Substitutions in a minibinder against a Nonomuraea dioxygenase family protein

The target was a 2,4'-dihydroxyacetophenone dioxygenase family protein from Nonomuraea, or possibly one domain of it.

Target sequence: MHSSAQEELYLTASKVPWVPQGDGIYFKPLRINRRAGSWINLLKVQRAGRVNRHRHLGPVEAYVLEGSWRYLERDWVAKAGDFVFEADNDIHTLEVVGDAEMITLFSIHGPFEYLDDRDNIIGTETADSKLDRYVRHCEQFGIELAPIIF

The starting minibinder had 90 residues: MSRRARFKAVMRNIRRTLRGARRRGELGNLGYLAAFAFYALKKLFPSLTDEQVDDFIEEFFAYDDDDEEDFEDFLDDAYDRLARRDRRNR

In silico complex, binder last:
């Protein structure tokens, strides 16, 4: 009897729901690697939306699919077709710019922590918390589980 | 949410997915459902051994009663058994 994690992944992303994260932010998980504590998702943030100030404990890669956004802490704007890399322990606040929502592929290598203005941790997201949000969403709406963990 | 509620929610999700796949004749690689189950059980019951978790997963995938009340009773009984074993293994 051999049942194991998938050795390869083919995923039809349209079958994965947009899971609400709060404040006009939605994620579509494509892979959650529990052992590494890392995950890959599409992130959708509404027009004029913001991902509040937070610190990533590991590096982040991003590829912008639609719309435009910036980190308040940086002097560039990421737009469709752009690639972004941030080293570990980077602190930033993401803000959607322009007149449309943004969609970006993010690869996240470790937890991230929301911070108040004195740098106290006021919230944490991890591979486990993203998985829990996804599972709860699927239960609420009767959506079958997709092959996003292994 | 309580540990019981989290357990039941995950197992319902897995059952829904498994039954849908079987109804559609998709009998290929369903190993990811066992991975969902294994992950959830180890998080919820951290003192269970891998063998105890695998044994329950086999029992769960063999469960074949279509009555929803019977399934809910099965889940409540399973939770009580797993929680008891988890406590004893500390």
């Amino acid at each position: 009897m051999h049942s194991s994690a998938q050795e390869e992944l083919y995923l039809t992303a349209s079958k994965v729901p947009w899971v609400p994260q709060g404040d006009g932010i939605y994620f579509k998980p494509l892979r959650i690697n529990r052992r590494a504590g890392s995950w890959i998702n599409l992130l959708k943030v509404q027009r004029a939306g913001r991902v509040n100030r937070h610190r990533h404990l590991g590096p982040v890669e991003a590829y912008v699919l639609e719309g435009s956004w910036r980190y308040l802490e940086r002097d560039w704007v990421a737009k469709a077709g752009d690639f972004v890399f941030e080293a570990d322990n980077d602190i930033h606040t993401l803000e959607v710019v322009g007149d449309a929502e943004m969609i970006t592929l993010f690869s996240i290598h470790g937890p991230f922590e929301y911070l108040d203005d004195r740098d106290n941790i006021i919230g944490t997201e991890t591979a486990d918390s993203k998985l829990d949000r996804y599972v709860r969403h699927c239960e609420q709406f009767g959506i079958e589980l997709a092959p996003i963990i292994f | 949410m309580s540990r019981r509620a989290r357990f039941k929610a995950v197992m319902r999700n897995i059952r829904r997915t498994l039954r849908g796949a079987r109804r559609r004749g998709e009998l290929g690689n369903l190993g990811y459902l066992a991975a969902f189950a294994f992950y959830a059980l180890k998080k919820l019951f951290p003192s269970l051994t891998d063998e105890q978790v695998d044994d329950f997963i086999e029992e769960f995938f063999a469960y074949d009663d279509d009555d929803e009340e019977d399934f809910e009773d099965f889940l409540d009984d399973a939770y009580d058994r797993l929680a008891r074993r988890d406590r004893r293994n500390r």

The site comprised the target's helical stretch from Asp128 to Glu139, the following loop from Gly142 to Ile149, the N-terminal residues and Arg34. All structures and effects described here were computed, with each predicted complex judged at its interface, and none was measured. Every substitution was made in the binder, and each mutant was built on and compared with the running best.

1. Tyr32Met changed the binder's second helix. The starting design had no reliable pose, so Tyr32 had no assignable partners. The mutant scored below the start. It could not be placed confidently either, leaving no contacts to explain the difference.

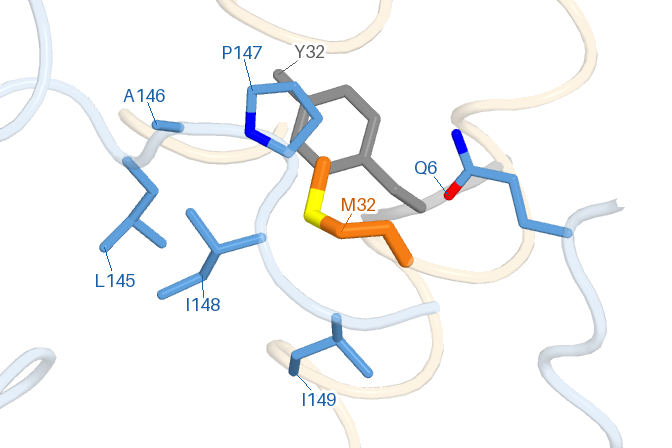
Tyr32Met near target Leu145 to Ile149, with the old side chain gray, the new one orange and target residues blue. Each close-up shows one of several predicted models, with close polar atoms joined by dashes; the text counts only contacts that most of the models share.

2. Tyr39Phe removed a hydroxyl further along that helix, again with no known contacts beforehand. The mutant was predicted to bind far better and became the running best. A defined pose emerged, with Phe39 against target Arg34, Asp128, Leu131 and Asp132. A plain ring probably suited Leu131 and the aliphatic parts of its charged neighbors, with no hydroxyl to accommodate.

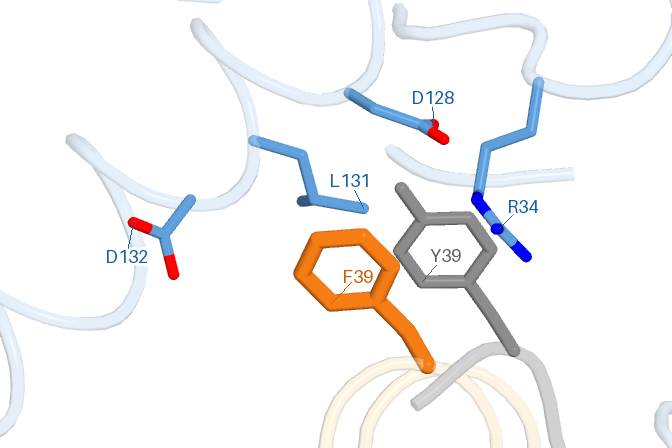
Tyr39Phe with target Arg34, Asp128, Leu131 and Asp132.

3. Ala9Met, Asn13Met and Phe36Asn came together. In the first helix, Ala9 had grazed target Glu139, while Asn13 had lain against it and hydrogen-bonded to the Ile143 backbone. Phe36, in the second, had covered target Leu131, Tyr134, Val135, Leu145 and Ile149. The combination was computed to be strongly unfavorable, and no reliable pose remained. A small amide on that hydrophobic patch was a plausible cause, though not an isolated one.

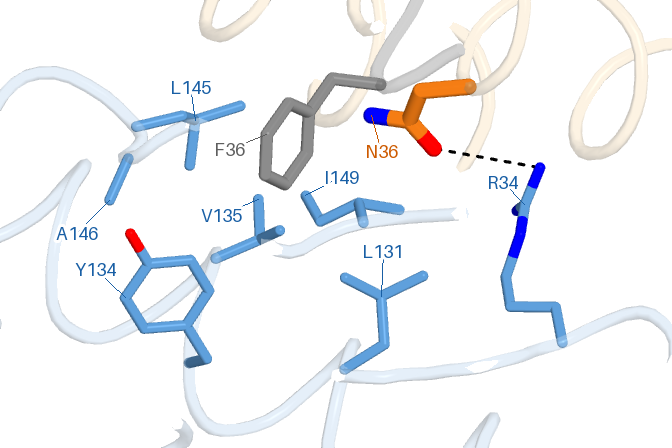
Phe36Asn with target Leu131, Tyr134, Val135, Leu145 and Ile149.

4. Phe36Tyr added a hydroxyl to the ring covering that patch. It outperformed the running best by a wide margin in silico and was carried forward. Tyr36 gave up target Leu131 but kept the other partners and hydrogen-bonded to the Ala146 backbone, probably fixing the ring in place. Binder Ala35 also reached target Ser4, while binder Leu33 left Leu145.

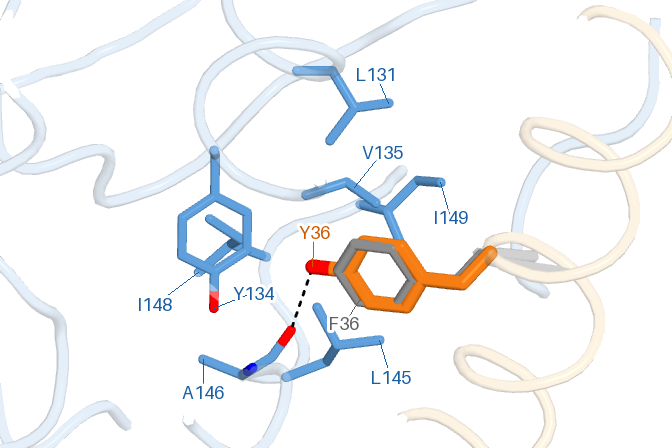
Phe36Tyr with target Tyr134, Val135, Leu145, Ala146 and Ile149.

5. Tyr36Leu put a branched aliphatic side chain where the ring had met target Tyr134, Val135, Leu145, Ala146 and Ile149. The mutant was predicted to bind far worse. It had no dependable pose, suggesting that hydrophobicity could not replace the ring's reach and hydrogen bond.

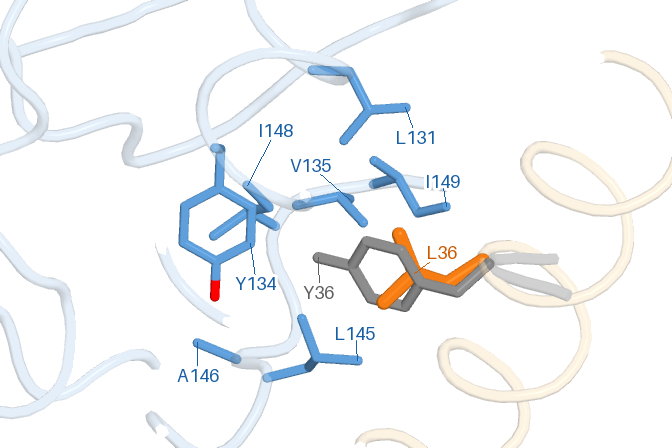
Tyr36Leu with target Tyr134, Val135, Leu145, Ala146 and Ile149.

6. Gly20Pro altered a first-helix residue that had only brushed target Glu144. This was expected to hurt badly. Pro20 made no stable contact, binder Thr17 lost its packing on target Leu145, and binder Arg24 lost its salt bridge to Glu144. Proline lacks a backbone NH and probably distorted the helix carrying both.

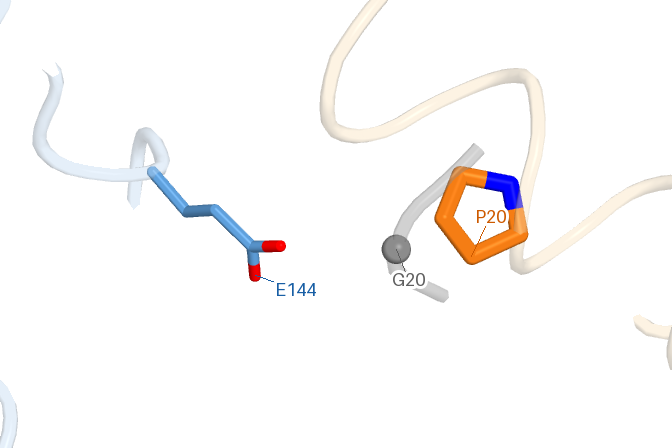
Gly20Pro with target Glu144.

7. Phe39Lys introduced a positive charge where the ring had rested on target Arg34, Asp128, Leu131 and Asp132. The mutant scored far below the running best. Lys39 kept Arg34 and Leu131 but lost Asp128, and both it and binder Lys43 formed salt bridges to Asp132. Contacts also shifted around binder residues 13, 32 and 35. Exposed ion pairs apparently made a poor exchange for the ring's broad face.

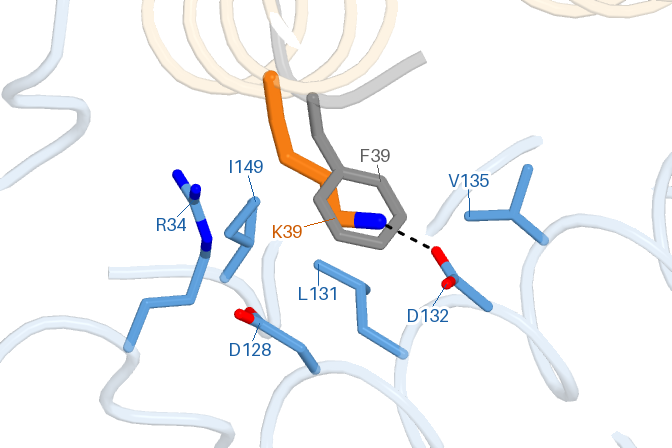
Phe39Lys with target Arg34, Asp128, Leu131 and Asp132.

8. Asn13Leu, Tyr32Phe and Ala35Asp were combined. Asn13 had contacted target Glu139 and the Ile143 backbone, Tyr32 had lain on Ala146 and Pro147, and Ala35 on Ser4 and Ile149. The mutant was predicted to bind better, and all three substitutions entered the running best. Leu13 gave up the backbone bond but packed on target Cys138, Glu139 and Leu145. Phe32 added Ile149, and Asp35 added hydrogen bonds to His2 and Ser4. Extra nonpolar packing and a polar hold on the N-terminus could each have contributed.

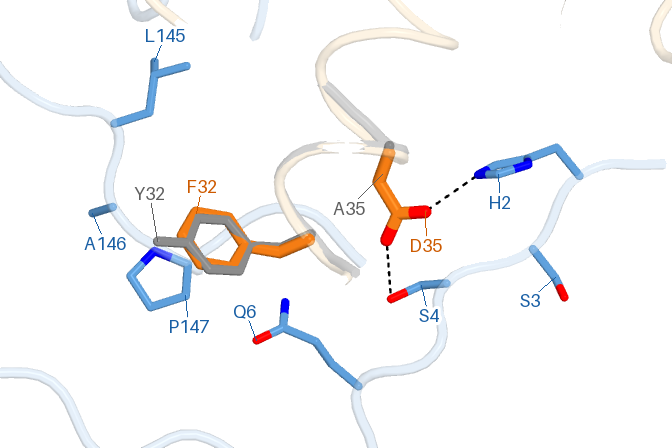
Tyr32Phe and Ala35Asp with target His2, Ser4, Ala146 and Pro147.

9. Phe32Leu, Tyr36Asp and Phe38His replaced three second-helix aromatics. Phe32 had covered target Ala146, Pro147 and Ile149, Tyr36 the hydrophobic patch, and Phe38 His2. The mutant underperformed severely in silico and could not be placed with confidence. Burying a carboxylate at position 36 seemed the likeliest problem, although the other changes may have added to it.

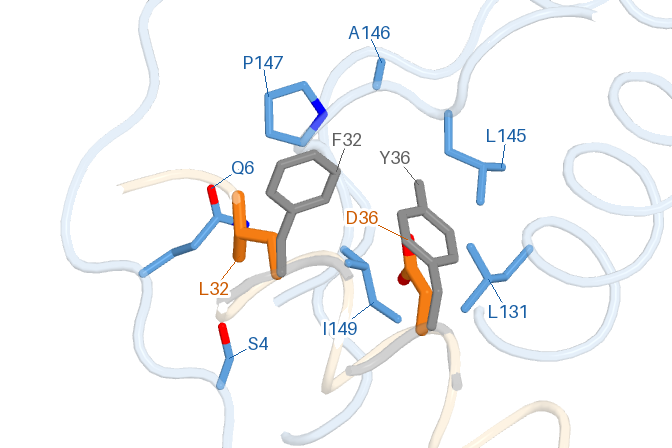
Tyr36Asp and Phe32Leu, laid onto the earlier design's pose, with target Leu145, Ala146, Pro147 and Ile149.

10. Phe32Trp, Asp35Ala and Phe39Tyr changed residues that had met, respectively, the target's loop around Pro147, its N-terminus, and the surface around Leu131. Together they were computed to be highly unfavorable. Trp32 traded target Ile149 for Leu145, and Ala35 made no hydrogen bonds. Tyr39 bonded to the Asp128 backbone but left Asp132, which formed a salt bridge with binder Lys43. The result agreed with the earlier preference for Phe39 without isolating it.

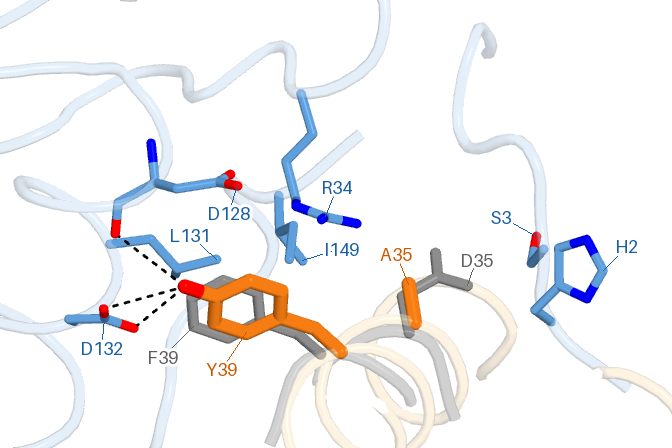
Phe39Tyr and Asp35Ala with target His2, Arg34, Asp128, Leu131 and Asp132.

11. Asp35Leu replaced the carboxylate that had hydrogen-bonded to target His2 and Ser4 beside Ile149. The mutant scored below the running best. Leu35 retained only Ile149, and binder Phe39 and Lys43 lost their packing on target Asp132. The polar N-terminus apparently favored a hydrogen-bonding partner.

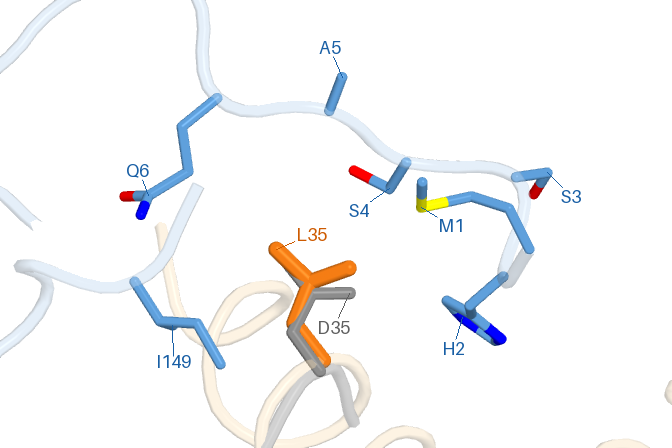
Asp35Leu with target His2, Ser4 and Ile149.

12. Arg16Gln, Asn29Tyr and Asp50Tyr were spread around the rim. Arg16 had hydrogen-bonded to the target's Gly142 backbone, Asn29 in a loop had grazed Gln6, and Asp50 in the third helix had skimmed Met1 and His2. The mutant was predicted to bind worse. Gln16 kept the bond, Tyr29 just reached target Ser3, and Tyr50 found no lasting partner. These small differences did not explain the decline.

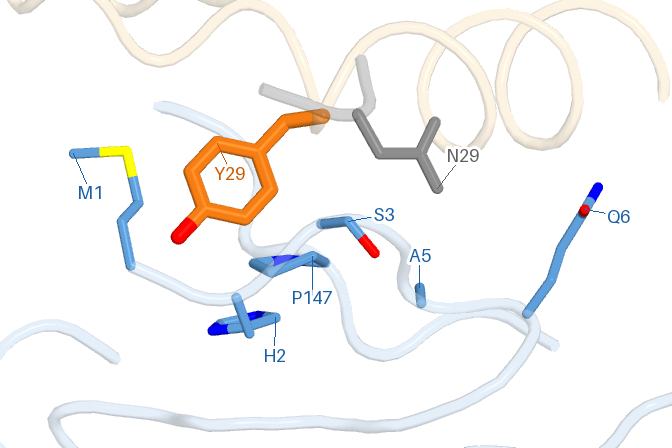
Asn29Tyr with target Ser3, Gln6 and Pro147.

13. Leu13Gln put an amide where leucine had packed on target Cys138, Glu139 and Leu145. It was expected to hurt substantially. Gln13 kept those partners and even hydrogen-bonded to the Ile143 backbone, so the cost may have lain in stripping water from a polar group beside nonpolar side chains.

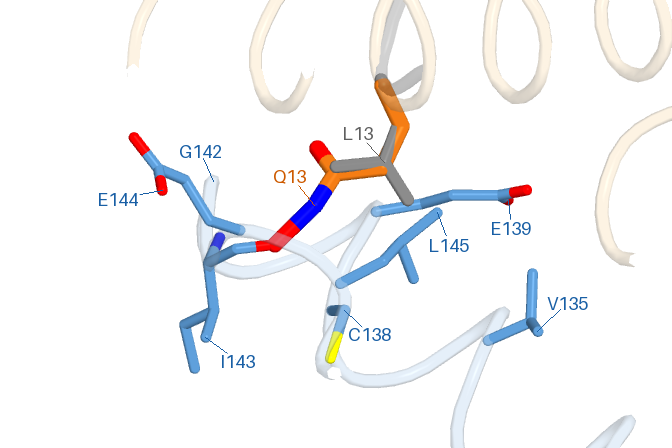
Leu13Gln with target Cys138, Glu139, Ile143 and Leu145.

14. Tyr36Met set a flexible thioether in place of the ring that had covered the hydrophobic patch and bonded to target Ala146. The mutant scored far below the running best. Met36 touched target Leu131, Leu145 and Ile149 but lost Tyr134, Val135 and the hydrogen bond, while binder Phe32 picked up Leu145. Like leucine, methionine seemed unable to stand in for the ring.

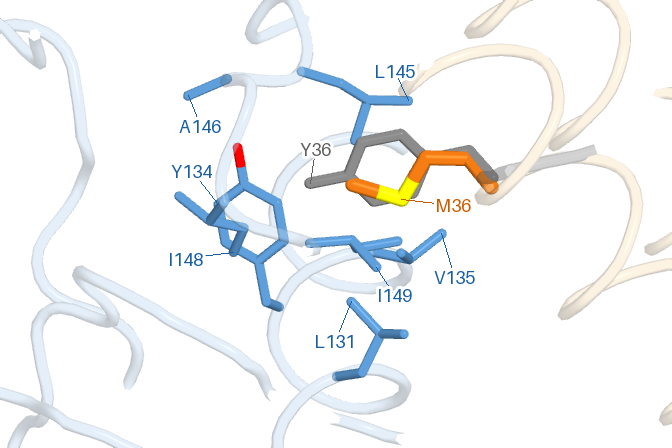
Tyr36Met with target Leu131, Tyr134, Val135, Leu145, Ala146 and Ile149.

15. Phe39Asp placed a short acid where the ring had spanned target Arg34, Asp128, Leu131 and Asp132. Predicted binding was far worse. Asp39 formed a salt bridge with Arg34 but lost the rest. Binder Tyr36 also lost target Tyr134 and its bond to Ala146, despite new loop contacts from binder Asn29 and Phe32. Uncovering Leu131 and approaching two target aspartates probably outweighed the ion pair.

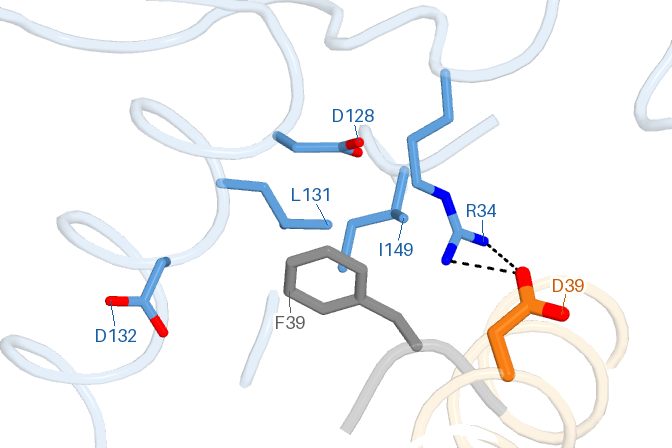
Phe39Asp with target Arg34, Asp128, Leu131 and Asp132.

16. Leu13His brought an imidazole to leucine's place against target Cys138, Glu139 and Leu145. This was computed to be very unfavorable. His13 kept those contacts, added Gly142 and Ile143, and hydrogen-bonded to the Cys138 and Ile143 backbones. As with glutamine, the new bonds may not have repaid the burial of polar atoms.

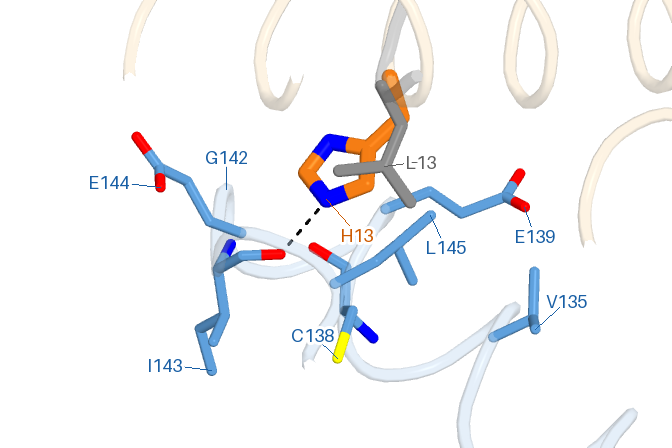
Leu13His with target Cys138, Glu139, Gly142, Ile143 and Leu145.

17. Phe38Gln replaced a second-helix ring that had touched only target His2. The mutant scored about level with the running best and was not kept. Gln38 hydrogen-bonded to target Arg34 instead, while binder Asp35 lost its packing on Ser4. This edge position apparently tolerated either chemistry.

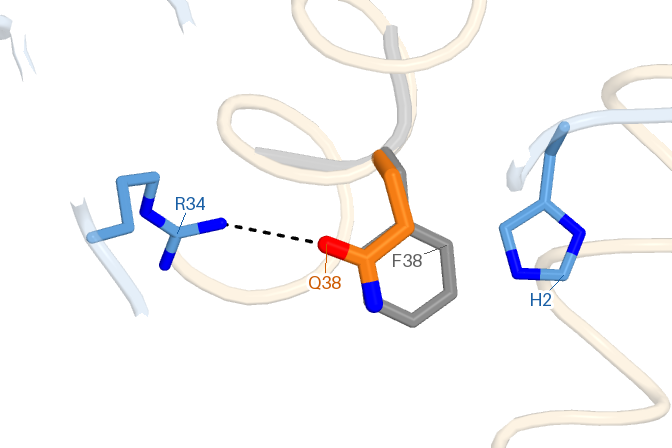
Phe38Gln with target His2 and Arg34.

18. Asp35Thr, Tyr36Met and Phe39Leu changed the residues facing the target's N-terminus, its hydrophobic patch and the surface around Leu131. The mutant was predicted to bind much worse. Thr35 made only glancing contacts, Met36 held just target Leu145 and Ile149, and Leu39 just Arg34. Tyr36Met had been costly alone, so the share of the other two remained uncertain.

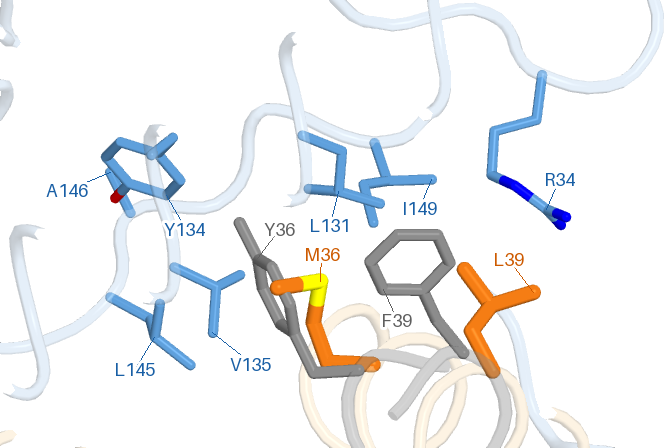
Tyr36Met and Phe39Leu with target Arg34, Leu131, Tyr134, Val135, Leu145 and Ile149.

19. Leu13Phe enlarged the nonpolar residue lying on target Cys138, Glu139 and Leu145. It underperformed by a large margin in silico. Phe13 kept the same partners, but binder Thr17 lost its hydrogen bond to the target's Leu145 backbone, and contacts shifted at binder Val10, Phe32 and Lys43. The ring may have been too bulky to let the first helix sit as before.

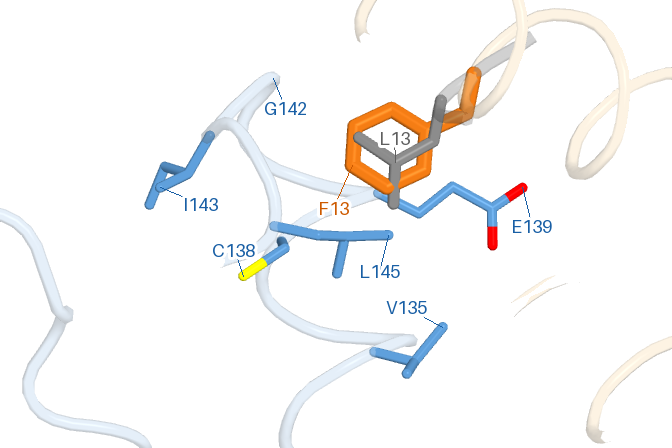
Leu13Phe with target Cys138, Glu139 and Leu145.

The overall best was mutant 8, carrying Asn13Leu, Tyr32Phe, Ala35Asp, Phe36Tyr and Tyr39Phe. It scored far above the start and had a confidently predicted interface.

Final sequence: MSRRARFKAVMRLIRRTLRGARRRGELGNLGFLADYAFFALKKLFPSLTDEQVDDFIEEFFAYDDDDEEDFEDFLDDAYDRLARRDRRNR

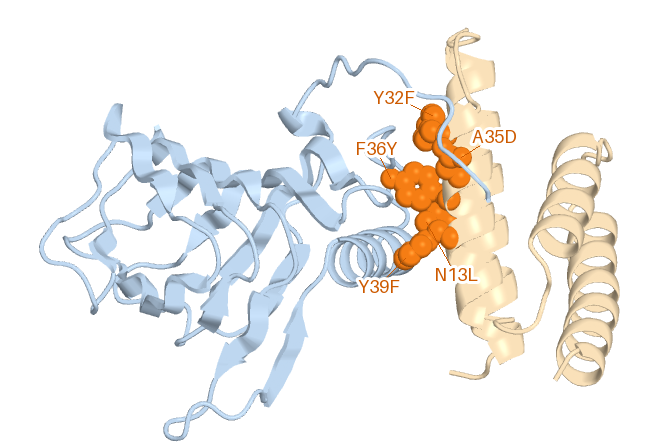
The whole final complex, with the target pale blue, the binder pale orange and side chains that differ from the start as orange spheres.

The predictions favored two aromatic anchors on the binder's second helix: tyrosine at 36, covering target Tyr134, Val135, Leu145 and Ile149 while bonding to the Ala146 backbone, and phenylalanine at 39, over Leu131 and its charged neighbors. Position 13 favored leucine, compact and nonpolar, against target Cys138 and Leu145. Aspartate at 35 suited target His2 and Ser4. Phenylalanine at 32 lay along the target's loop, although its benefit was never isolated, and position 38 accepted phenylalanine or glutamine. Binder Arg16, Thr17 and Arg24 held the loop from target Gly142 to Leu145.

The predictions argued against nonaromatic residues at 36, a charge or hydroxyl at 39, glutamine, histidine or phenylalanine at 13, leucine at 35, and proline at 20. At the anchors and position 13, they favored well-fitted packing, and an extra polar bond helped only when that packing was largely preserved and the side chain suited its surroundings.